# Side-chain swaps in a minibinder against a DUF4402 protein

The target is a DUF4402 domain-containing protein from Cyanophyceae, possibly just one domain of it: MYKTLTAFILAAATNCPLVPLQGTYMVQLITDESSLTLYPTKINGQGCPAKGGGKVIIQSDGLMIPIQVNTYGPTNFDFGGRGEFAGRVEPGNEPMQWVGTSSHPHFAVEYTGTVRRGQLSGQFVALSSGGKVKCNGKLMGFKVGK

The starting binder has 70 residues: SRRERRLARLGRLYIRAAARVSRRHGVPFGIAYARARRAFFALLSRLGVSERATERIWRAGLMLYKEYDD

Predicted complex (target, then binder):
């Protein structure tokens, strides 16, 4: 069912230029529609966060350092949070794996994903509403600078 | 591994405790979660578990919490 698309994708990938891991990335987070349907976004962290975003510096050793971008409110969140952030990319052959965790006053978020050719991709689980609500979402990002 | 599965179940309990603290005492949940995570990491460090293994174990505990706790 997927045979010809798979071969086409592999052939296209061989022409992409190398992009170093180190640099600044813009990141967007989008909560899955199914989570938002079940647990609509509310003030004070009730329900699922609608979306999030931010910027992150990734060092050559894989350490991720979020840049605060002054997003607001309990309905959206900075990627790095307003509390503790810890995230890292495991350097090596692409796609490189990354993991992270961030805290917001009303949400706790855990991330996993990959980095390839200057593109972050991933998924998150957010816990809200006192830990009773479990939200899923996706993360995407791209390198915007050194 | 069998030790990591036991420790992941403990991590699940730490997340449950964070939820209870948040509900009982009005602590914002993200703060309670971060405290619990720090305490769990400190404990596993004293047990000689590497930080990378602890990260993996914590994520496994979160998946258990997500699946089994309401």
């Amino acid at each position: 069912m997927y045979k010809t698309l798979t071969a086409f994708i592999l052939a296209a990938a061989t022409n992409c230029p190398l992009v170093p891991l180190q640099g600044t990335y813009m990141v967007q987070l989008i909560t899955d529609e199914s989570s938002l349907t079940l647990y609509p976004t509310k003030i004070n962290g009730q329900g699922c966060p609608a979306k999030g975003g931010g910027k992150v510096i990734i060092q050559s050793d894989g350490l991720m350092i979020p840049i605060q971008v002054n997003t607001y409110g309990p309905t959206n969140f900075d990627f790095g949070g307003r509390g503790e952030f810890a995230g890292r990319v495991e350097p090596g052959n692409e796609p490189m794996q990354w993991v992270g965790t961030s805290s917001h006053p009303h949400f706790a978020v855990e991330y996993t994903g990959t980095v390839r050719r200057g593109q972050l991709s991933g998924q998150f689980v957010a816990l809200s509403s006192g830990g009773k609500v479990k939200c899923n979402g996706k993360l995407m990002g791209f390198k915007v600078g050194k | 591994s069998r030790r990591e599965r036991r420790l992941a179940r403990l991590g699940r309990l730490y997340i449950r405790a964070a939820a209870r603290v948040s509900r009982r005492h009005g602590v914002p949940f993200g703060i309670a979660y971060a405290r619990a995570r720090r305490a769990f990491f400190a404990l596993l460090s004293r047990l000689g578990v590497s930080e990378r293994a602890t990260e993996r174990i914590w994520r496994a505990g979160l998946m258990l919490y997500k699946e089994y706790d309401d």

The site is a face of target strands carrying nonpolar A108, V125 and L127 and charged R88, E110 and K134, with loops at P105 and G131. The binder meets it mainly with helices 2 and 3. All structures and outcomes here are computed, not measured. Each variant is built from the best design so far and compared with it.

## P28V/W58F

Binder P28, in a loop, rests on target P105, and W58 in helix 3 hydrogen-bonds to target E110. Modeling suggests that these swaps cost much of the affinity. V28 still meets the proline, but F58 only grazes the glutamate. Phenylalanine lacks tryptophan's NH donor, a plausible cause, though losing proline's rigidity may also matter.

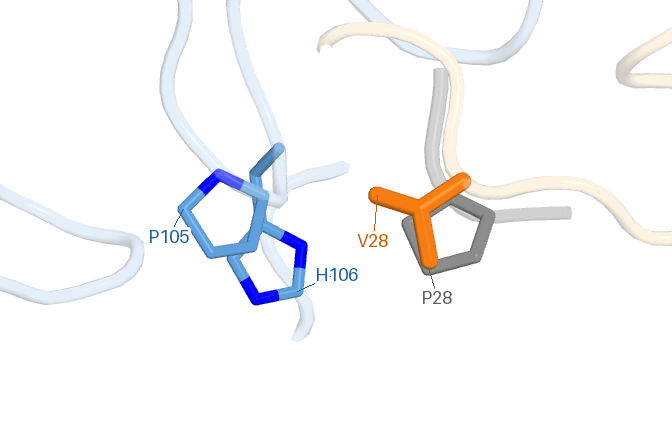
P28V near target P105 and H106, with the old side chain gray, the new one orange and target residues blue. In every panel, a dashed line is a polar contact in that particular model; the description keeps to bonds found in a majority of the models.

## Y33R/E55L

Binder Y33 in helix 2 lies against target A108, E110 and L127, hydrogen-bonding to E110, while E55 in helix 3 forms a salt bridge with target R88. The prediction places this variant far below the best design so far. No reliable binding pose emerges. Removing an aromatic ring and a charge pair together may be too much.

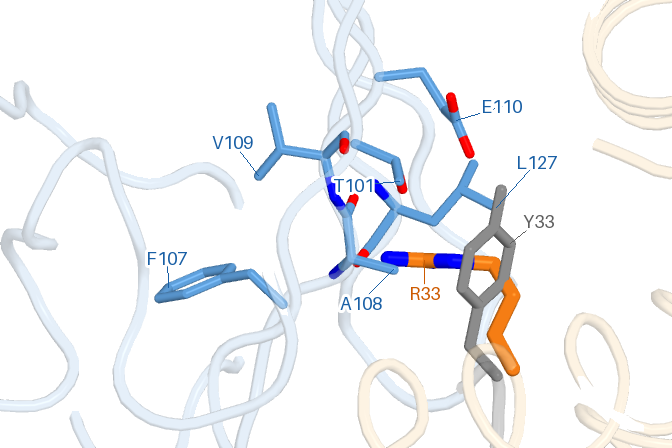
Y33R overlaid on the earlier pose, near target A108, E110 and L127.

## Y33H

Here the same tyrosine is swapped alone. The variant is predicted to be a much weaker binder, again without a dependable pose. Histidine is shorter and more polar, so it probably cannot both cover target L127 and reach E110.

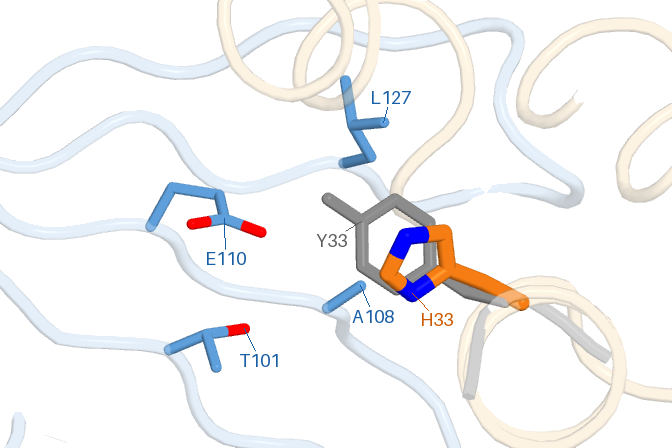
Y33H overlaid on the earlier pose, near target T101, A108, E110 and L127.

## R52P/E55I

In helix 3, binder R52 pairs with target E90 while lying against the like-charged R88, the partner of binder E55. Predicted binding after these swaps is far weaker. P52 touches target E90 and I55 touches V99, but both salt bridges vanish, and binder K66 and D69 lose contacts too. Proline may also distort the helix.

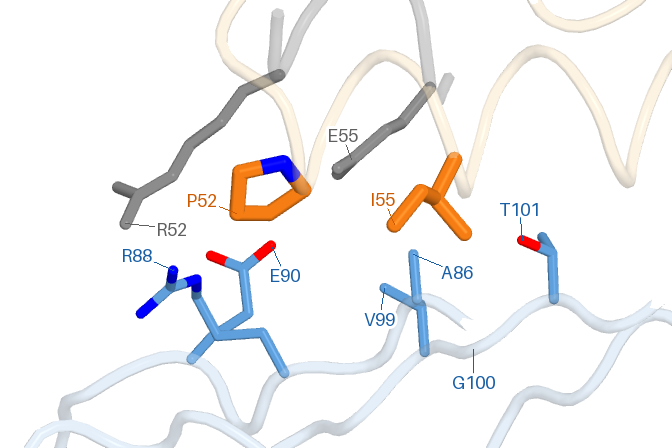
R52P and E55I near target R88, E90 and V99.

## R23V/E55K

Binder R23 in helix 1 leans on target K132 despite their shared charge, and E55 pairs with target R88. The swaps leave a weaker binder in the model. V23 makes no lasting contact, and K55 merely brushes target V99. Neither seems to replace what it removes.

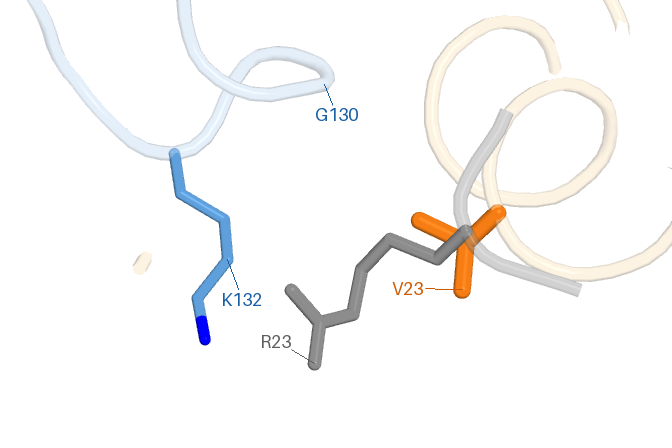
R23V near target G130 and K132.

## R37T/R59Y

Binder R37 in helix 2 lies on target T101, and R59 in helix 3 on target T112. Modeling suggests a large loss of affinity. The complex has no trustworthy pose. Short threonine and stiff tyrosine may be poor substitutes for long, flexible arginines, but their effects cannot be separated.

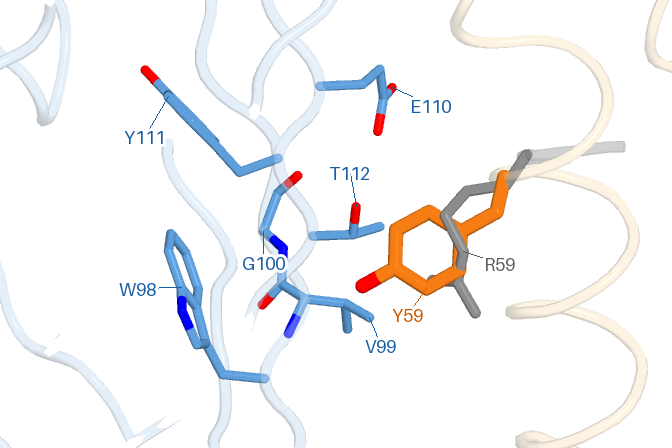
R59Y overlaid on the earlier pose, near target V99, E110 and T112.

## L62R

Binder L62 in helix 3 nestles among target E110, V125 and L127. The prediction ranks the swap far below the best design so far. No convincing pose remains. Arginine probably fits this snug, largely nonpolar spot badly, even with a glutamate nearby.

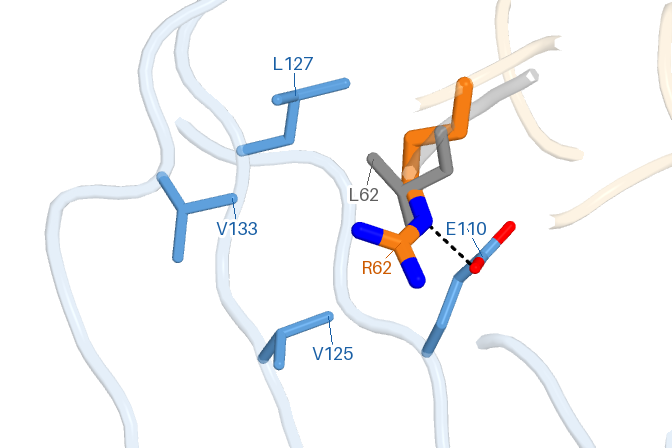
L62R near target E110, V125, L127 and V133.

## L64E

Binder L64, also in helix 3, has no persistent target contact. This variant is predicted to be the stronger binder, and L64E is carried forward.

E64 only skims target K134, but the interface shifts. Binder R59 gains a salt bridge to target E110, and the backbones of L62 and M63 hydrogen-bond to target K134, while F29, Y33 and K66 give up some packing. A negative charge near the lysine may help settle the helix.

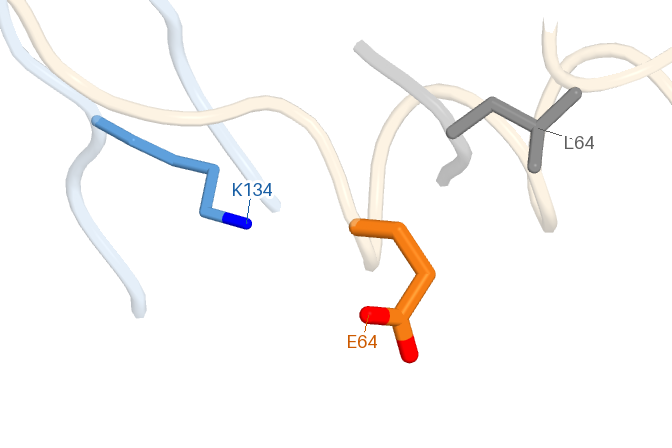
L64E near target K134.

## E67R/D69S

In the updated model, binder E67 in helix 3 touches target Y39, V133 and K134, hydrogen-bonding to Y39 and the K134 backbone. D69, in the following loop, now has no stable contact. Predicted binding after the swaps is much weaker.

R67 keeps none of the glutamate's contacts, S69 hardly reaches target K134, and binder L62 and M63 lose their hydrogen bonds to it. Removing two acids and adding a base near a lysine is probably unfavorable.

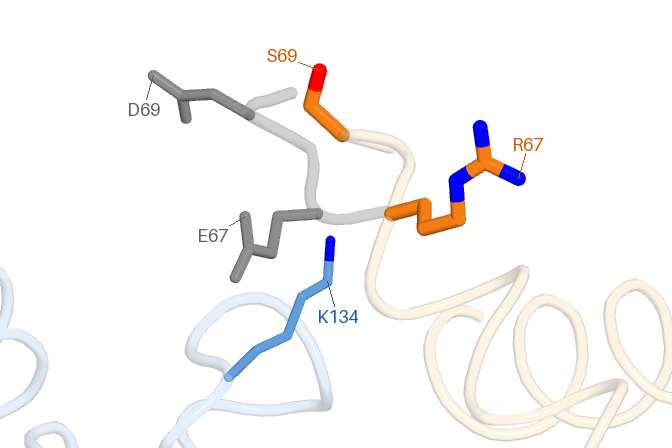
E67R and D69S near target K134, with the old binder overlaid on the new pose.

## E55R/K66V

Binder E55 still pairs with target R88, while K66 in helix 3 no longer holds a contact. The swaps leave a stronger binder in the model, and both are kept.

R55 forms a salt bridge with target E90 and lies on V99, despite the nearby R88. V66 settles against target K134, plausibly easing repulsion between lysines. Binder R23 gains a hydrogen bond to the target G130 backbone, while R59 loses its salt bridge and L62 its backbone hydrogen bond. Either swap could drive the gain.

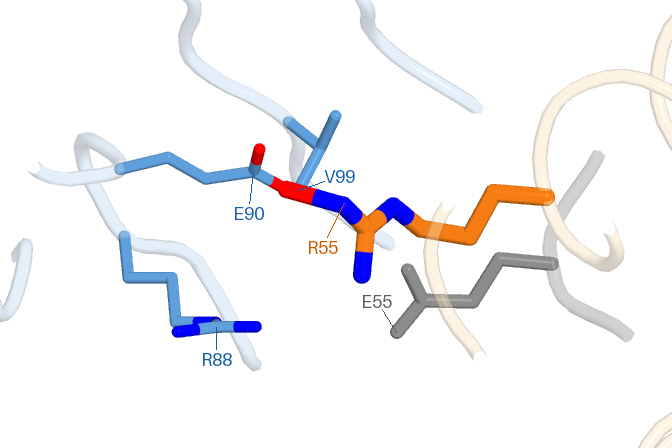
E55R near target R88, E90 and V99.

## G30D/L62F

Binder G30 in helix 2 shares a backbone hydrogen bond with target P105, and L62 sits among target E110, V125 and L127. Modeling suggests that affinity falls sharply. The binder finds no reliable pose. Both swaps add bulk at close contacts, so crowding is a possible cause.

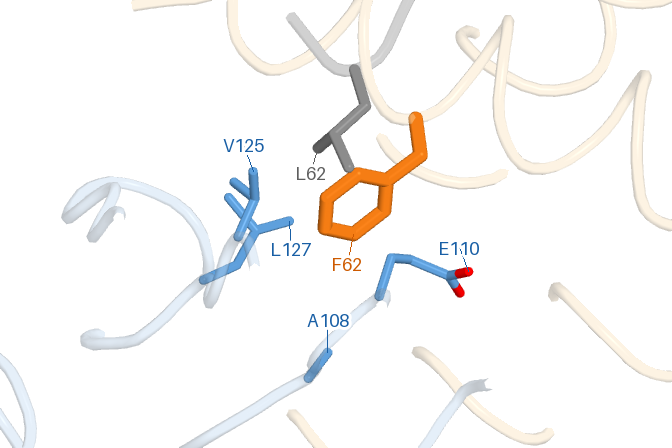
L62F near target A108, E110, V125 and L127.

## Y33F/R55M

Binder Y33 hydrogen-bonds to target E110, and R55 pairs with target E90. The prediction puts this variant below the best design so far. F33, lacking the hydroxyl, touches only target A108, and M55 moves to target A86 and G87. Binder L62 also slips off target L127. Either lost polar link could be responsible.

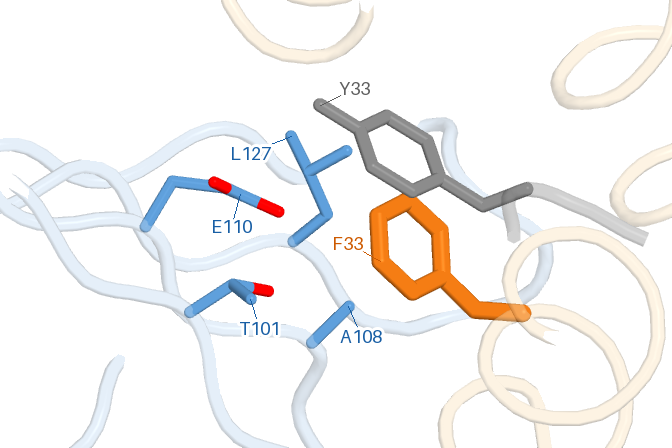
Y33F near target T101, A108, E110 and L127.

## Y68R

Binder Y68 in helix 3 has no regular partner on the target. The variant is predicted to be neither stronger nor weaker, and is not adopted. R68 finds no partner either, which fits the lack of change.

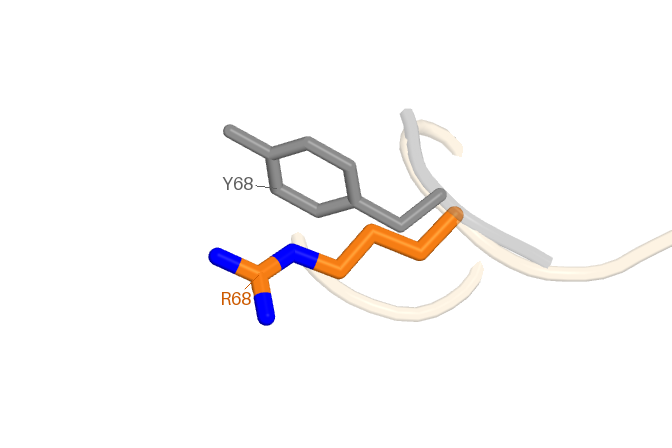
Y68R, with no target residue close enough to draw.

## S45A/R55E

Binder S45 in helix 2 makes no lasting contact, whereas R55 engages target E90 and V99. Predicted binding after the swaps is weaker. A45 stays off the target, and E55 just brushes target V99 without recovering its original bridge to R88. This hints that arginine suits position 55 in the current design, though S45A could contribute.

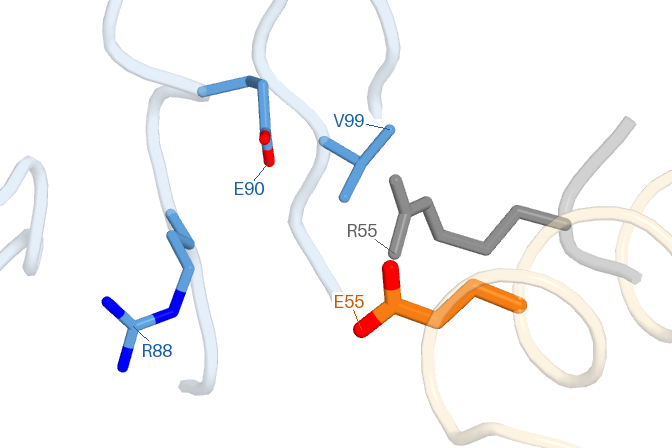
R55E near target R88, E90 and V99.

## V21A/Y68R

Neither binder V21 in helix 1 nor Y68 holds a target contact. The swaps leave a stronger binder in the model, and both are kept.

The new side chains stay off the target too, although binder R37 now packs against target E110. Since Y68R alone changed little, the gain likely comes from V21A or the combination. The contacts do not explain how.

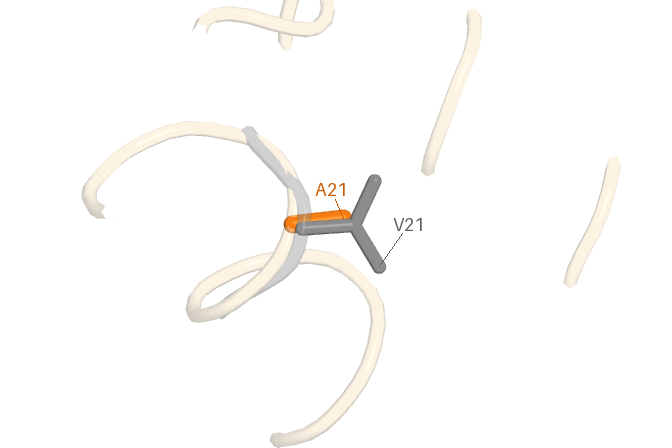
V21A, with no target residue close enough to draw.

## R37W

Binder R37 now lies against target E110 and forms a salt bridge with it. Modeling suggests that the swap greatly reduces affinity. No credible pose is found. Tryptophan removes the charge pairing, and its broad ring may not fit here.

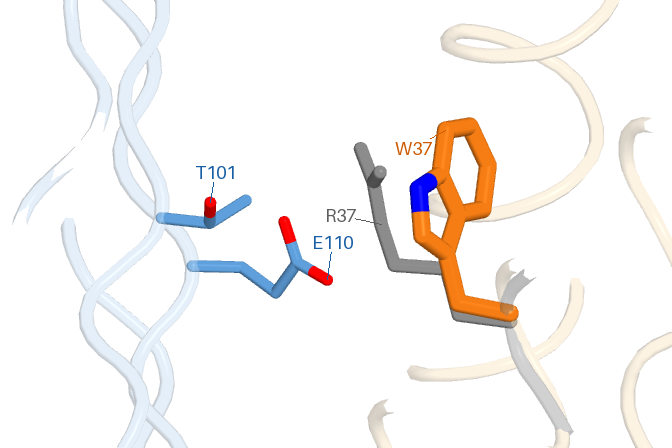
R37W overlaid on the earlier pose, near target T101 and E110.

## What the target wants

The best design carries V21A/E55R/L64E/K66V/Y68R: SRRERRLARLGRLYIRAAARASRRHGVPFGIAYARARRAFFALLSRLGVSERATRRIWRAGLMEYVERDD

It is predicted to bind far better than the start, with a confidently modeled interface.

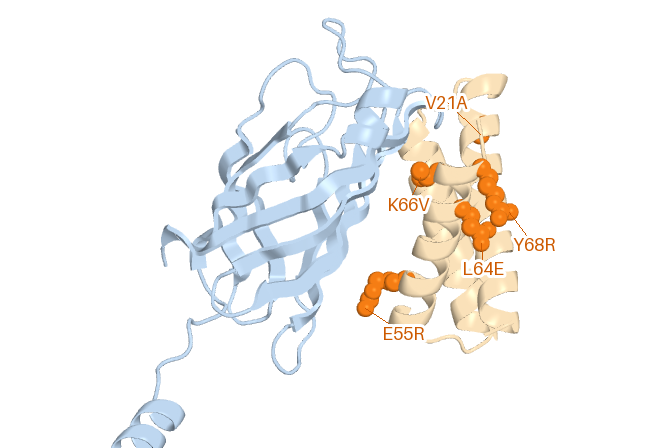
The final complex, with the target pale blue, the binder pale orange and the changed side chains as orange spheres.

The predictions favor a close-fitting nonpolar center, with binder L62 and M63 on target V125, and F29, Y33, L62 and Y65 around target L127. Beside it, target E110 takes hydrogen bonds from binder Y33 and W58 and a salt bridge from R37. Binder F29 and G30 hold target P105 through their backbones.

At the edges, the favored design pairs binder R52 and R55 with target E90, and E51 with target R88. Near target K134, it has acids at binder positions 64, 67 and 69 and a small nonpolar side chain at 66.

The clearest things to avoid, each predicted to be costly on its own, are histidine at binder position 33, arginine at 62 and tryptophan at 37. Paired swaps also caution against bulk at 30 or 62, proline in helix 3 and removing the hydrogen-bond donors around target E110. The predicted gains all come from changes outside the center.